Client: The target is a Uma2 family endonuclease from Planctomycetaceae bacterium SH412.

Target sequence: MSTSTLMTAEQLFELSPDLMRADLIEGKLHEYPYYGCRDGLLAGEIAFRLAEFADANNLGRVGGSGGGFILQRNPDTVLTPAAVFLSTELLARTGIPTFFFPGPPDLVVEIVAPDDGSKDFQRNIKLWLAAGTKLVWLVDGTQRRAIIYRTGRSPITLSEEEYLAGEDVVPGFRCRLADVFE

Starting binder: MEIEGIKVDYEFDKKYKGNRLERLKRRLEKAKNLIRAVIRLIRREAERRGIKPEKIKVKIKAYFDEDGNLVIPLIIRHGKEEETWELVIPPSKD

In silico complex, binder last:
């Protein structure tokens, strides 16, 4: 009789030097191509603006691309977003491990890559929110827009003339969406 | 064939013929580095259990699911034990 062995977060972490971008979803490995230059710059710009503001206001820490977040165990789910914000309160409870972060971040930034929109961003957004992430920004550099997700609220679509806002998650943070596309 | 000291065979469902089989093979070729990395992990896990790599056989089956994802089961066999790891690669603009 065969048994199905589901991949663990520890096995994903061990594989990471050999991977492009990857998620572990209920023990199954999903691998994605690298960002192209435009989207890499977009991720960096958003992370920089968040980090500058969070540091200046002692709100928490910002992570860029490549870090993993353990949302579920047995079976394991680990997601690797474009950027995150982790509040000072959250970090006080968890510390900063050298392994994947144990739990959801407070804010997640995801970037729509120009390969096909069928990469199940909706699945990942549901996973983030169900795990306890408070705010998700889905940013699309091709369409120059963003969609903002929060539990208990319908998604809000922002044009590039409107502002990415930290709401109560990154209090006081705002940046015009057009400015991150430049 | 042999990857990382482990015997590896590919086995496709007979329904994949002609252009469908060629498309499947092209997508698998793009995933070869991932497959090699996963087989390397399989080898390391086996060594942790005291299993020599030459006693392991891996059969790779691949198919497209209804959402267009490339699904790659790796069926790992040693003695009477069989384990299956699964990789999922989203649709590509071929």
């Amino acid at each position: 009789m065969s048994t199905s062995t589901l991949m663990t977060a520890e096995q994903l972490f061990e594989l990471s030097p050999d991977l492009m971008r990857a998620d572990l979803i209920e023990g199954k490995l999903h691998e994605y191509p690298y960002y192209g230059c435009r989207d890499g710059l977009l991720a960096g710009e958003i992370a920089f603006r968040l980090a500058e503001f969070a540091d200046a206001n002692n709100l928490g820490r910002v992570g860029g691309s490549g870090g993993g977040f353990i949302l579920q165990r047995n079976p394991d789910t680990v997601l690797t977003p474009a950027a995150v914000f982790l509040s000072t309160e959250l970090l006080a409870r968890t510390g900063i491990p050298t392994f994947f972060f144990p739990g959801p971040p407070d804010l997640v930034v995801e970037i729509v890559a120009p390969d096909d929109g069928s990469k199940d961003f909706q699945r990942n957004i549901k996973l983030w929110l169900a795990a306890g992430t408070k705010l998700v920004w889905l940013v699309d550099g091709t369409q120059r827009r963003a969609i903002i997700y929060r539990t208990g609220r319908s998604p809000i679509t922002l044009s590039e003339e409107e502002y990415l806002a930290g709401e109560d998650v990154v209090p006081g943070f705002r940046c015009r969406l057009a400015d991150v596309f430049e | 064939m042999e990857i990382e000291g482990i015997k590896v065979d590919y086995e496709f469902d007979k329904k994949y013929k002609g252009n469908r089989l060629e498309r499947l093979k092209r997508r698998l070729e793009k995933a070869k580095n991932l497959i090699r990395a996963v087989i390397r992990l399989i080898r390391r896990e086996a060594e942790r259990r005291g299993i020599k790599p030459e006693k392991i056989k891996v059969k790779i089956k691949a198919y497209f699911d209804e959402d267009g994802n490339l699904v790659i089961p790796l069926i790992i066999r040693h003695g009477k034990e069989e384990e299956t790891w699964e990789l999922v690669i989203p649709p590509s603009k071929d």

Consultant: All structures and binding outcomes here are computed predictions, not measurements.

Client: What does W85N do? The binder's strand residue Trp85 rests against target Thr5, Met7 and Gln11.

Consultant: The mutant ranks worse than the start, which remains the baseline. It has no reliable bound position, suggesting asparagine is too small and polar for this patch.

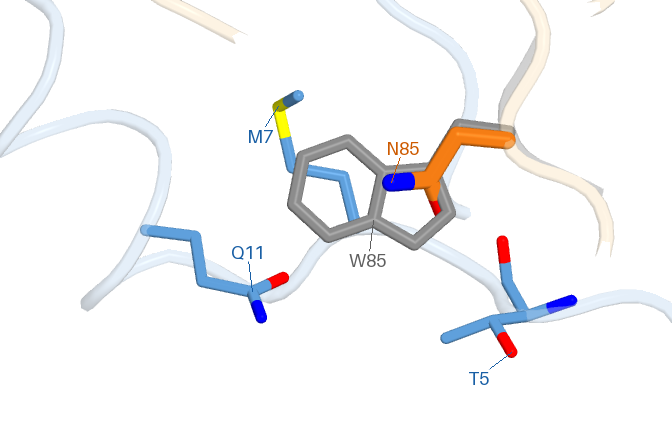
W85N beside target Thr5, Met7 and Gln11, with the old side chain gray, the new orange and target residues blue. Each close-up shows one of several predicted models, with close polar atoms joined by dashes; the text counts only contacts that most of the models share.

Client: What about W85Y at that site, together with F12I in a loop with no lasting target contact?

Consultant: This is a better predicted binder and becomes the baseline. Tyr85 lies against target Met7 and Gln11 and hydrogen-bonds to the latter, though some backbone bonding to target Thr3 goes. A ring with a polar tip plausibly suits this site, but neither mutation is tested alone.

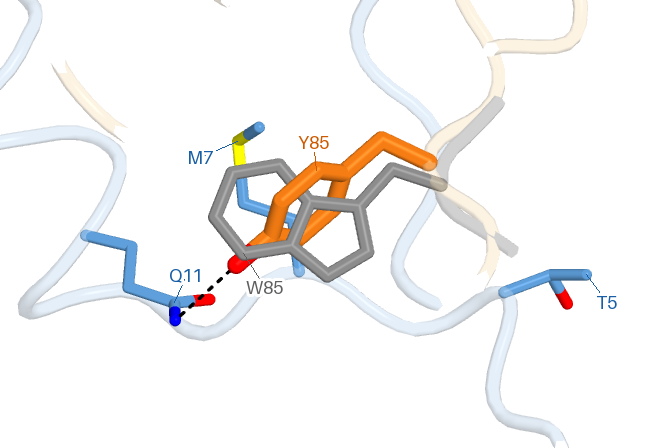
W85Y with target Thr5, Met7 and Gln11.

Client: And E83R? Binder Glu83, on the same strand, has no consistent target partner.

Consultant: It ranks better and is kept. Arg83 only grazes target Thr5, while binder Pro90 gains target Ser118 and binder Glu45 no longer sits near the like-charged target Glu14. The benefit may be indirect.

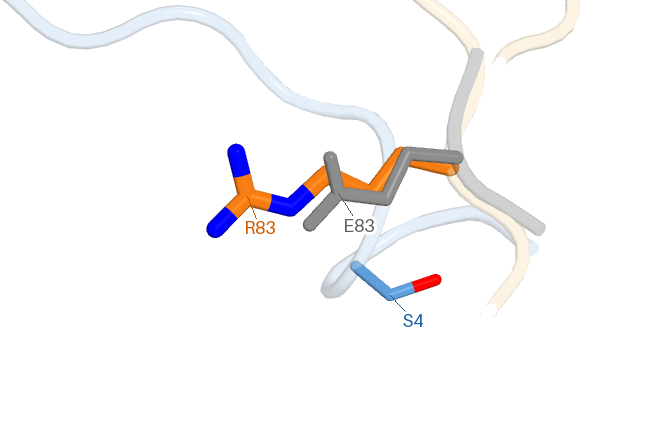
E83R near target Ser4.

Client: How do P90I and K93H fare together? In the binder's tail, Pro90 touches target Tyr32, Gly117 and Ser118, and Lys93 has a backbone hydrogen bond with target Asp116.

Consultant: The pair ranks far worse. Ile90 keeps target Tyr32 and bonds to Glu31's backbone, and His93 meets target Pro114 and Asp115. Binder Pro91 and Ser92 lose their bonds to target Gly117 and Asp116. Proline's rigidity may position the tail, though either mutation could be responsible.

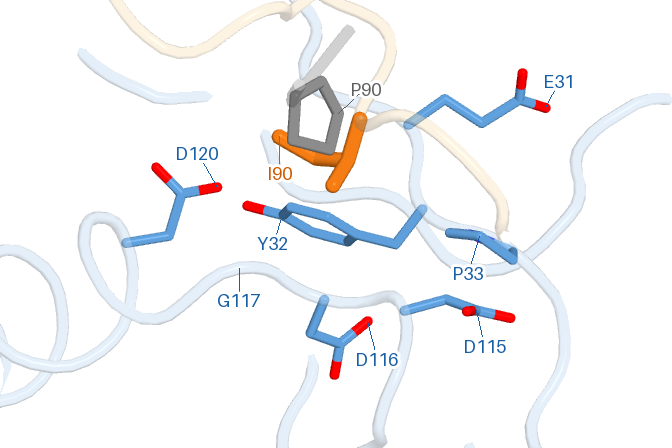
P90I among target residues including Glu31, Tyr32 and Gly117.

Client: What of N19K, at a binder helix position making no regular target contact?

Consultant: The ranking is essentially unchanged, and the baseline stays. Lys19 finds no partner either, which probably explains it.

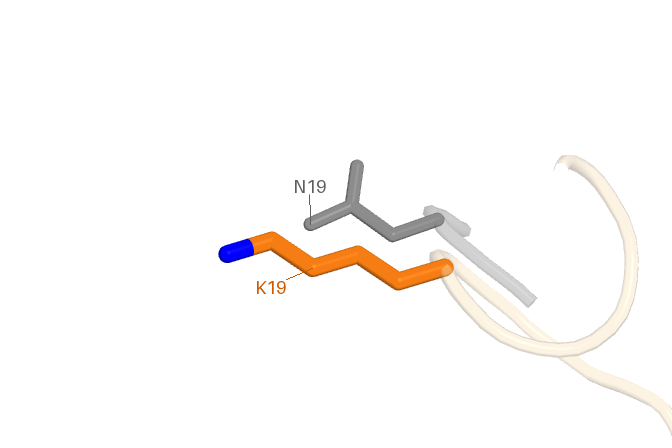
N19K, with no target residue close enough to draw.

Client: And I89Y? The binder's strand residue Ile89 just brushes target Glu31.

Consultant: That gives a poorer predicted binder. Yet Tyr89 presses against target Glu31 and hydrogen-bonds to it, and the binder's helix gains contacts with target Leu15, Leu19 and Leu29. These additions don't explain the decline.

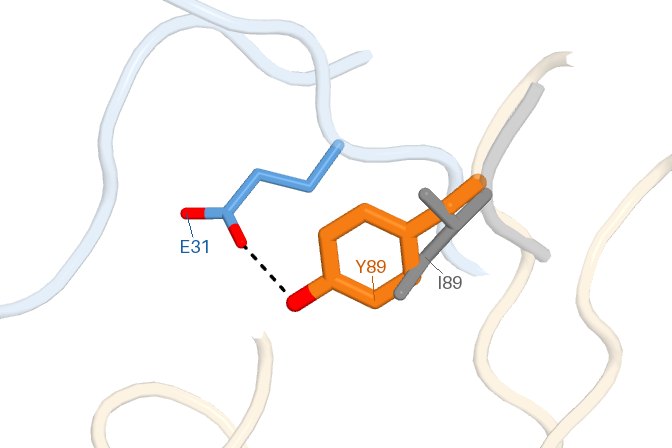
I89Y beside target Glu31.

Client: What happens with Y85S, replacing the binder ring that meets target Met7 and Gln11?

Consultant: It ranks far worse, and the binder cannot be placed with confidence. Serine retains a hydroxyl, so the ring's bulk and reach are probably what is missing.

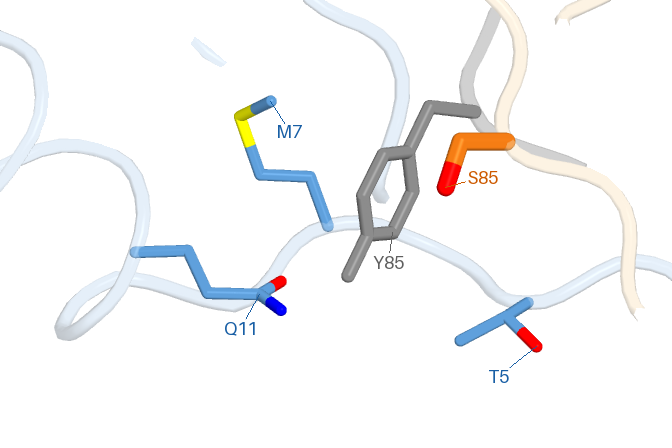
Y85S with target Thr5, Met7 and Gln11.

Client: How about R48L with R83K? The binder's helix residue Arg48 forms a salt bridge with target Glu14, and Arg83 grazes target Thr5.

Consultant: Together they rank worse. Lys83 settles against Thr5, but Leu48 holds no target contact. Losing the salt bridge is a plausible cause, although the two effects aren't separated.

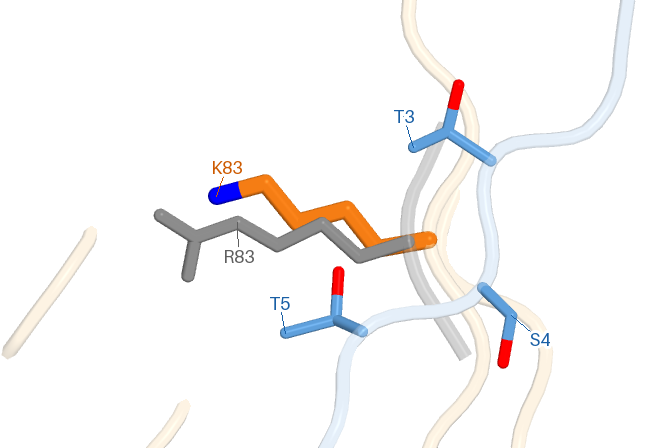
R83K alongside target Thr3, Ser4 and Thr5.

Client: And L41A? Leu41, on the binder's helix, nestles against target Glu14 and Leu15.

Consultant: This mutant is a far poorer predicted binder, with no dependable bound arrangement. Alanine's methyl group likely leaves a gap between helix and target.

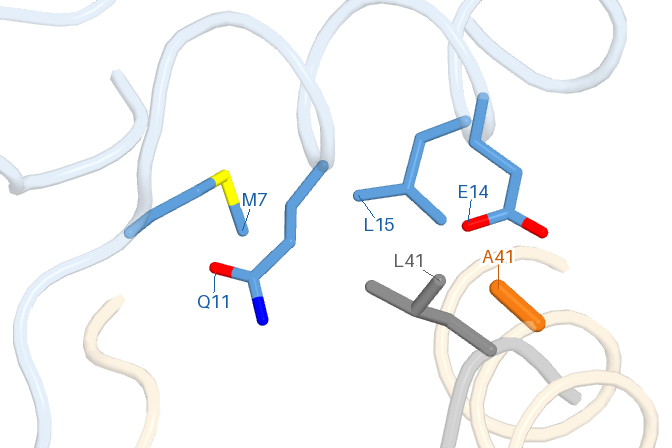
L41A facing target Met7, Gln11, Glu14 and Leu15.

Client: What does E86Y do? The binder's strand residue Glu86 lies against target Lys28, forms a salt bridge with it, and pairs backbones with target Leu29.

Consultant: It ranks better and joins the baseline. Tyr86 gives up the salt bridge but keeps the Lys28 packing and backbone bond, and reaches target Leu6. Binder Val38 gains target Leu15 and binder Lys80 bonds to target Ser2, while binder Ser92 releases target Asp116. Covering nonpolar surface seems worth more here than the charge pair.

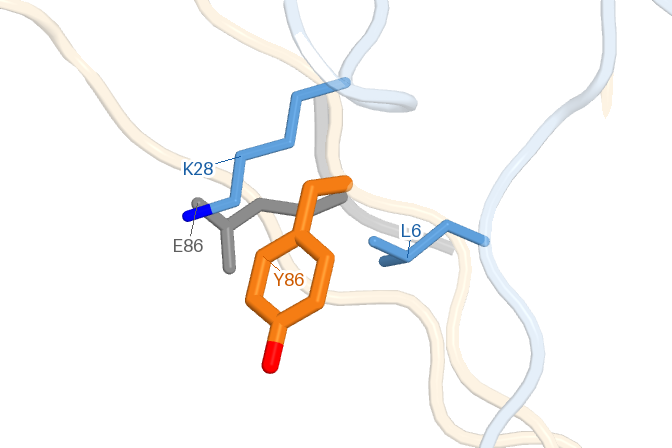
E86Y with target Leu6 and Lys28.

Client: What about L41V, where the binder's leucine meets target Glu14 and Leu15?

Consultant: The mutant ranks far worse. Val41 still touches both, plus target Gln11, but binder Tyr86 loses target Leu6. The shorter, beta-branched side chain may seat the helix differently, despite being hydrophobic.

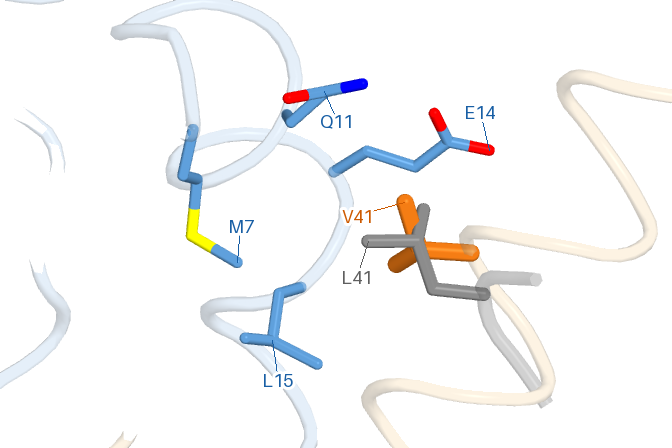
L41V facing target Met7, Gln11, Glu14 and Leu15.

Client: And R48F with Y85M? Binder Arg48 pairs with target Glu14, while Tyr85 covers target Met7 and bonds to Gln11.

Consultant: The result is a poorer predicted binder. Phe48 has no stable partner, Met85 only skims target Thr5, Met7 and Gln11, and binder Glu45 again approaches target Glu14. Lost charge balance, the lost ring or both could account for it.

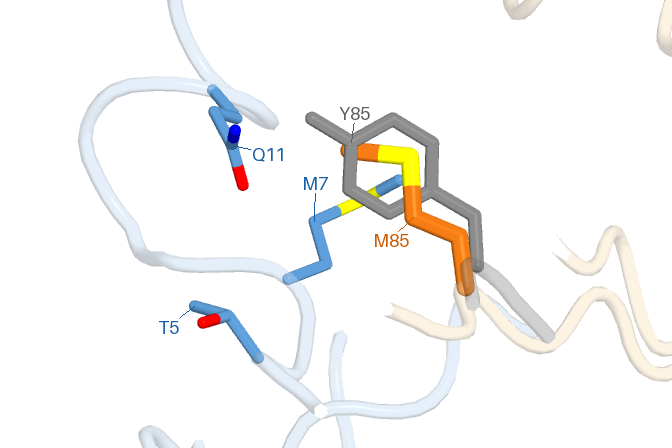
Y85M with target Thr5, Met7 and Gln11.

Client: How does L34M fare? The binder's helix residue Leu34 leans on target Glu31.

Consultant: Far worse than the baseline, in rank. Met34 adds target Leu19 and Leu29, but binder Val38, Lys80 and Pro90 lose target Leu15, Ser2 and Ser118, respectively. The longer side chain may gain local contact by shifting the wider interface.

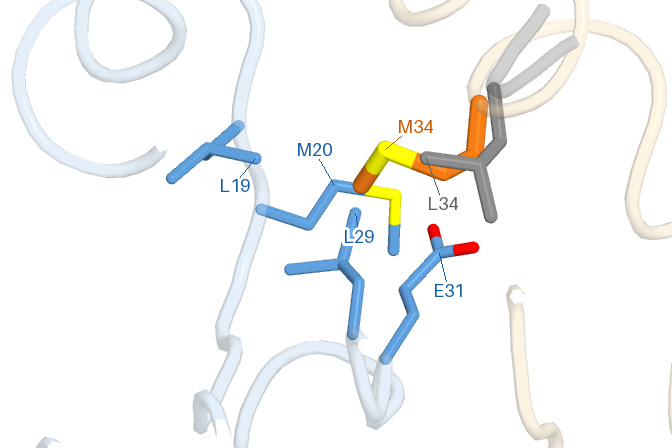
L34M among target Leu19, Met20, Leu29 and Glu31.

Client: What of P91L? The binder's tail residue Pro91 shares a backbone hydrogen bond with target Gly117.

Consultant: It ranks worse. Leu91 loses that bond and only brushes target Asp115, Asp116 and Gly117, and binder Lys80 lets go of target Ser2. A more flexible tail may align less well.

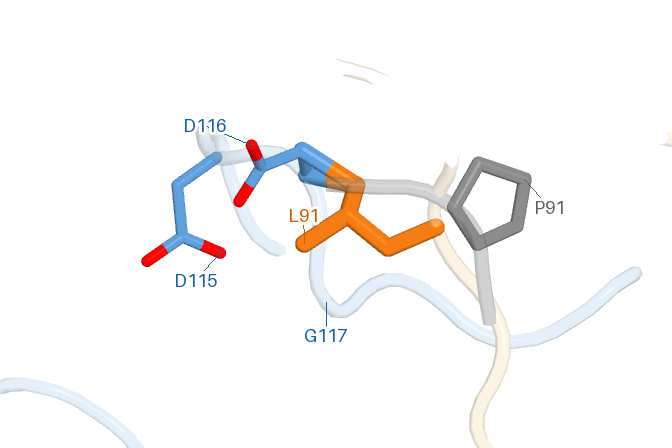
P91L near target Asp115, Asp116 and Gly117.

Client: And L41Q, changing the binder leucine that sits against target Glu14 and Leu15?

Consultant: It makes a poorer predicted binder. Gln41 touches and hydrogen-bonds to Glu14, but both it and binder Val38 lose Leu15. Glutamine may preserve some reach that alanine and valine lack, without supplying leucine's nonpolar tip.

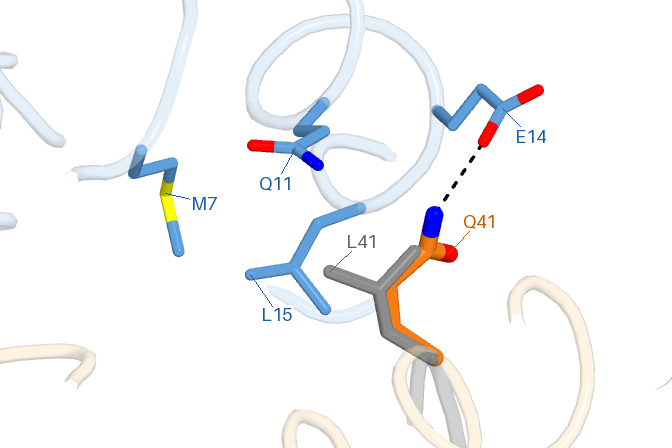
L41Q facing target Met7, Gln11, Glu14 and Leu15.

Client: What does E81S do? The binder's strand residue Glu81 lightly touches target Ser2.

Consultant: It ranks about level, so the baseline stands. Ser81 has no persistent contact, and binder Lys80 loses its bond to Ser2, suggesting that this edge contributes little.

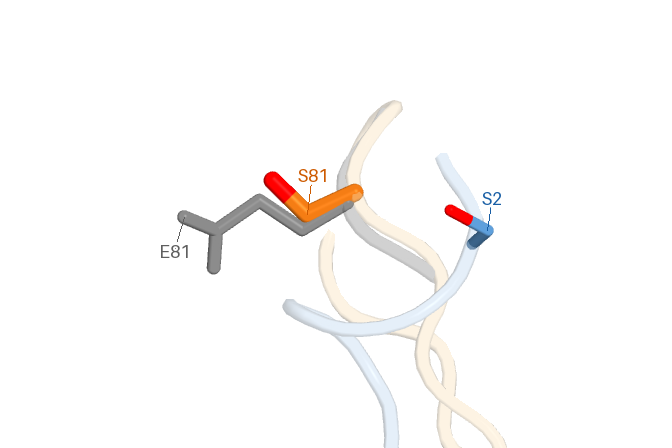
E81S beside target Ser2.

Client: Which design is best overall?

Consultant: The one carrying F12I, E83R, W85Y and E86Y. It is a far better predicted binder than the start, with a confidently modelled interface.

Final binder: MEIEGIKVDYEIDKKYKGNRLERLKRRLEKAKNLIRAVIRLIRREAERRGIKPEKIKVKIKAYFDEDGNLVIPLIIRHGKEERTYYLVIPPSKD

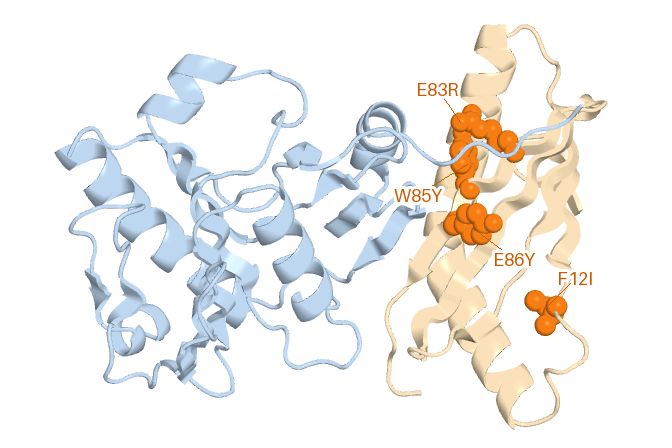
The final complex, with the target pale blue, the binder pale orange and side chains that differ from the start as orange spheres.

Client: What does this target want from a binder?

Consultant: The predictions favor a strand, a helix and a tail working together. On the binder's strand, positions 82, 86 and 88 pair with the target's backbone. Position 85 suits an aromatic ring against target Met7 and Gln11, and position 86 a tyrosine over target Leu6 and Lys28. Arginine is preferred to glutamate at 83.

On the binder's helix, they favor leucine at 34 and 41, with Arg40 facing target Asp18 and Arg44 and Arg48 facing target Glu14. In the tail, they favor keeping Pro90 and Pro91. The evidence for Arg48 and Pro90 comes from paired mutations, and that for Arg40 and Arg44 from contacts alone.

They argue against small polar residues at 85, shorter or polar ones at 41, methionine at 34 and tyrosine at 89. Extra local contacts do not by themselves make a better predicted binder.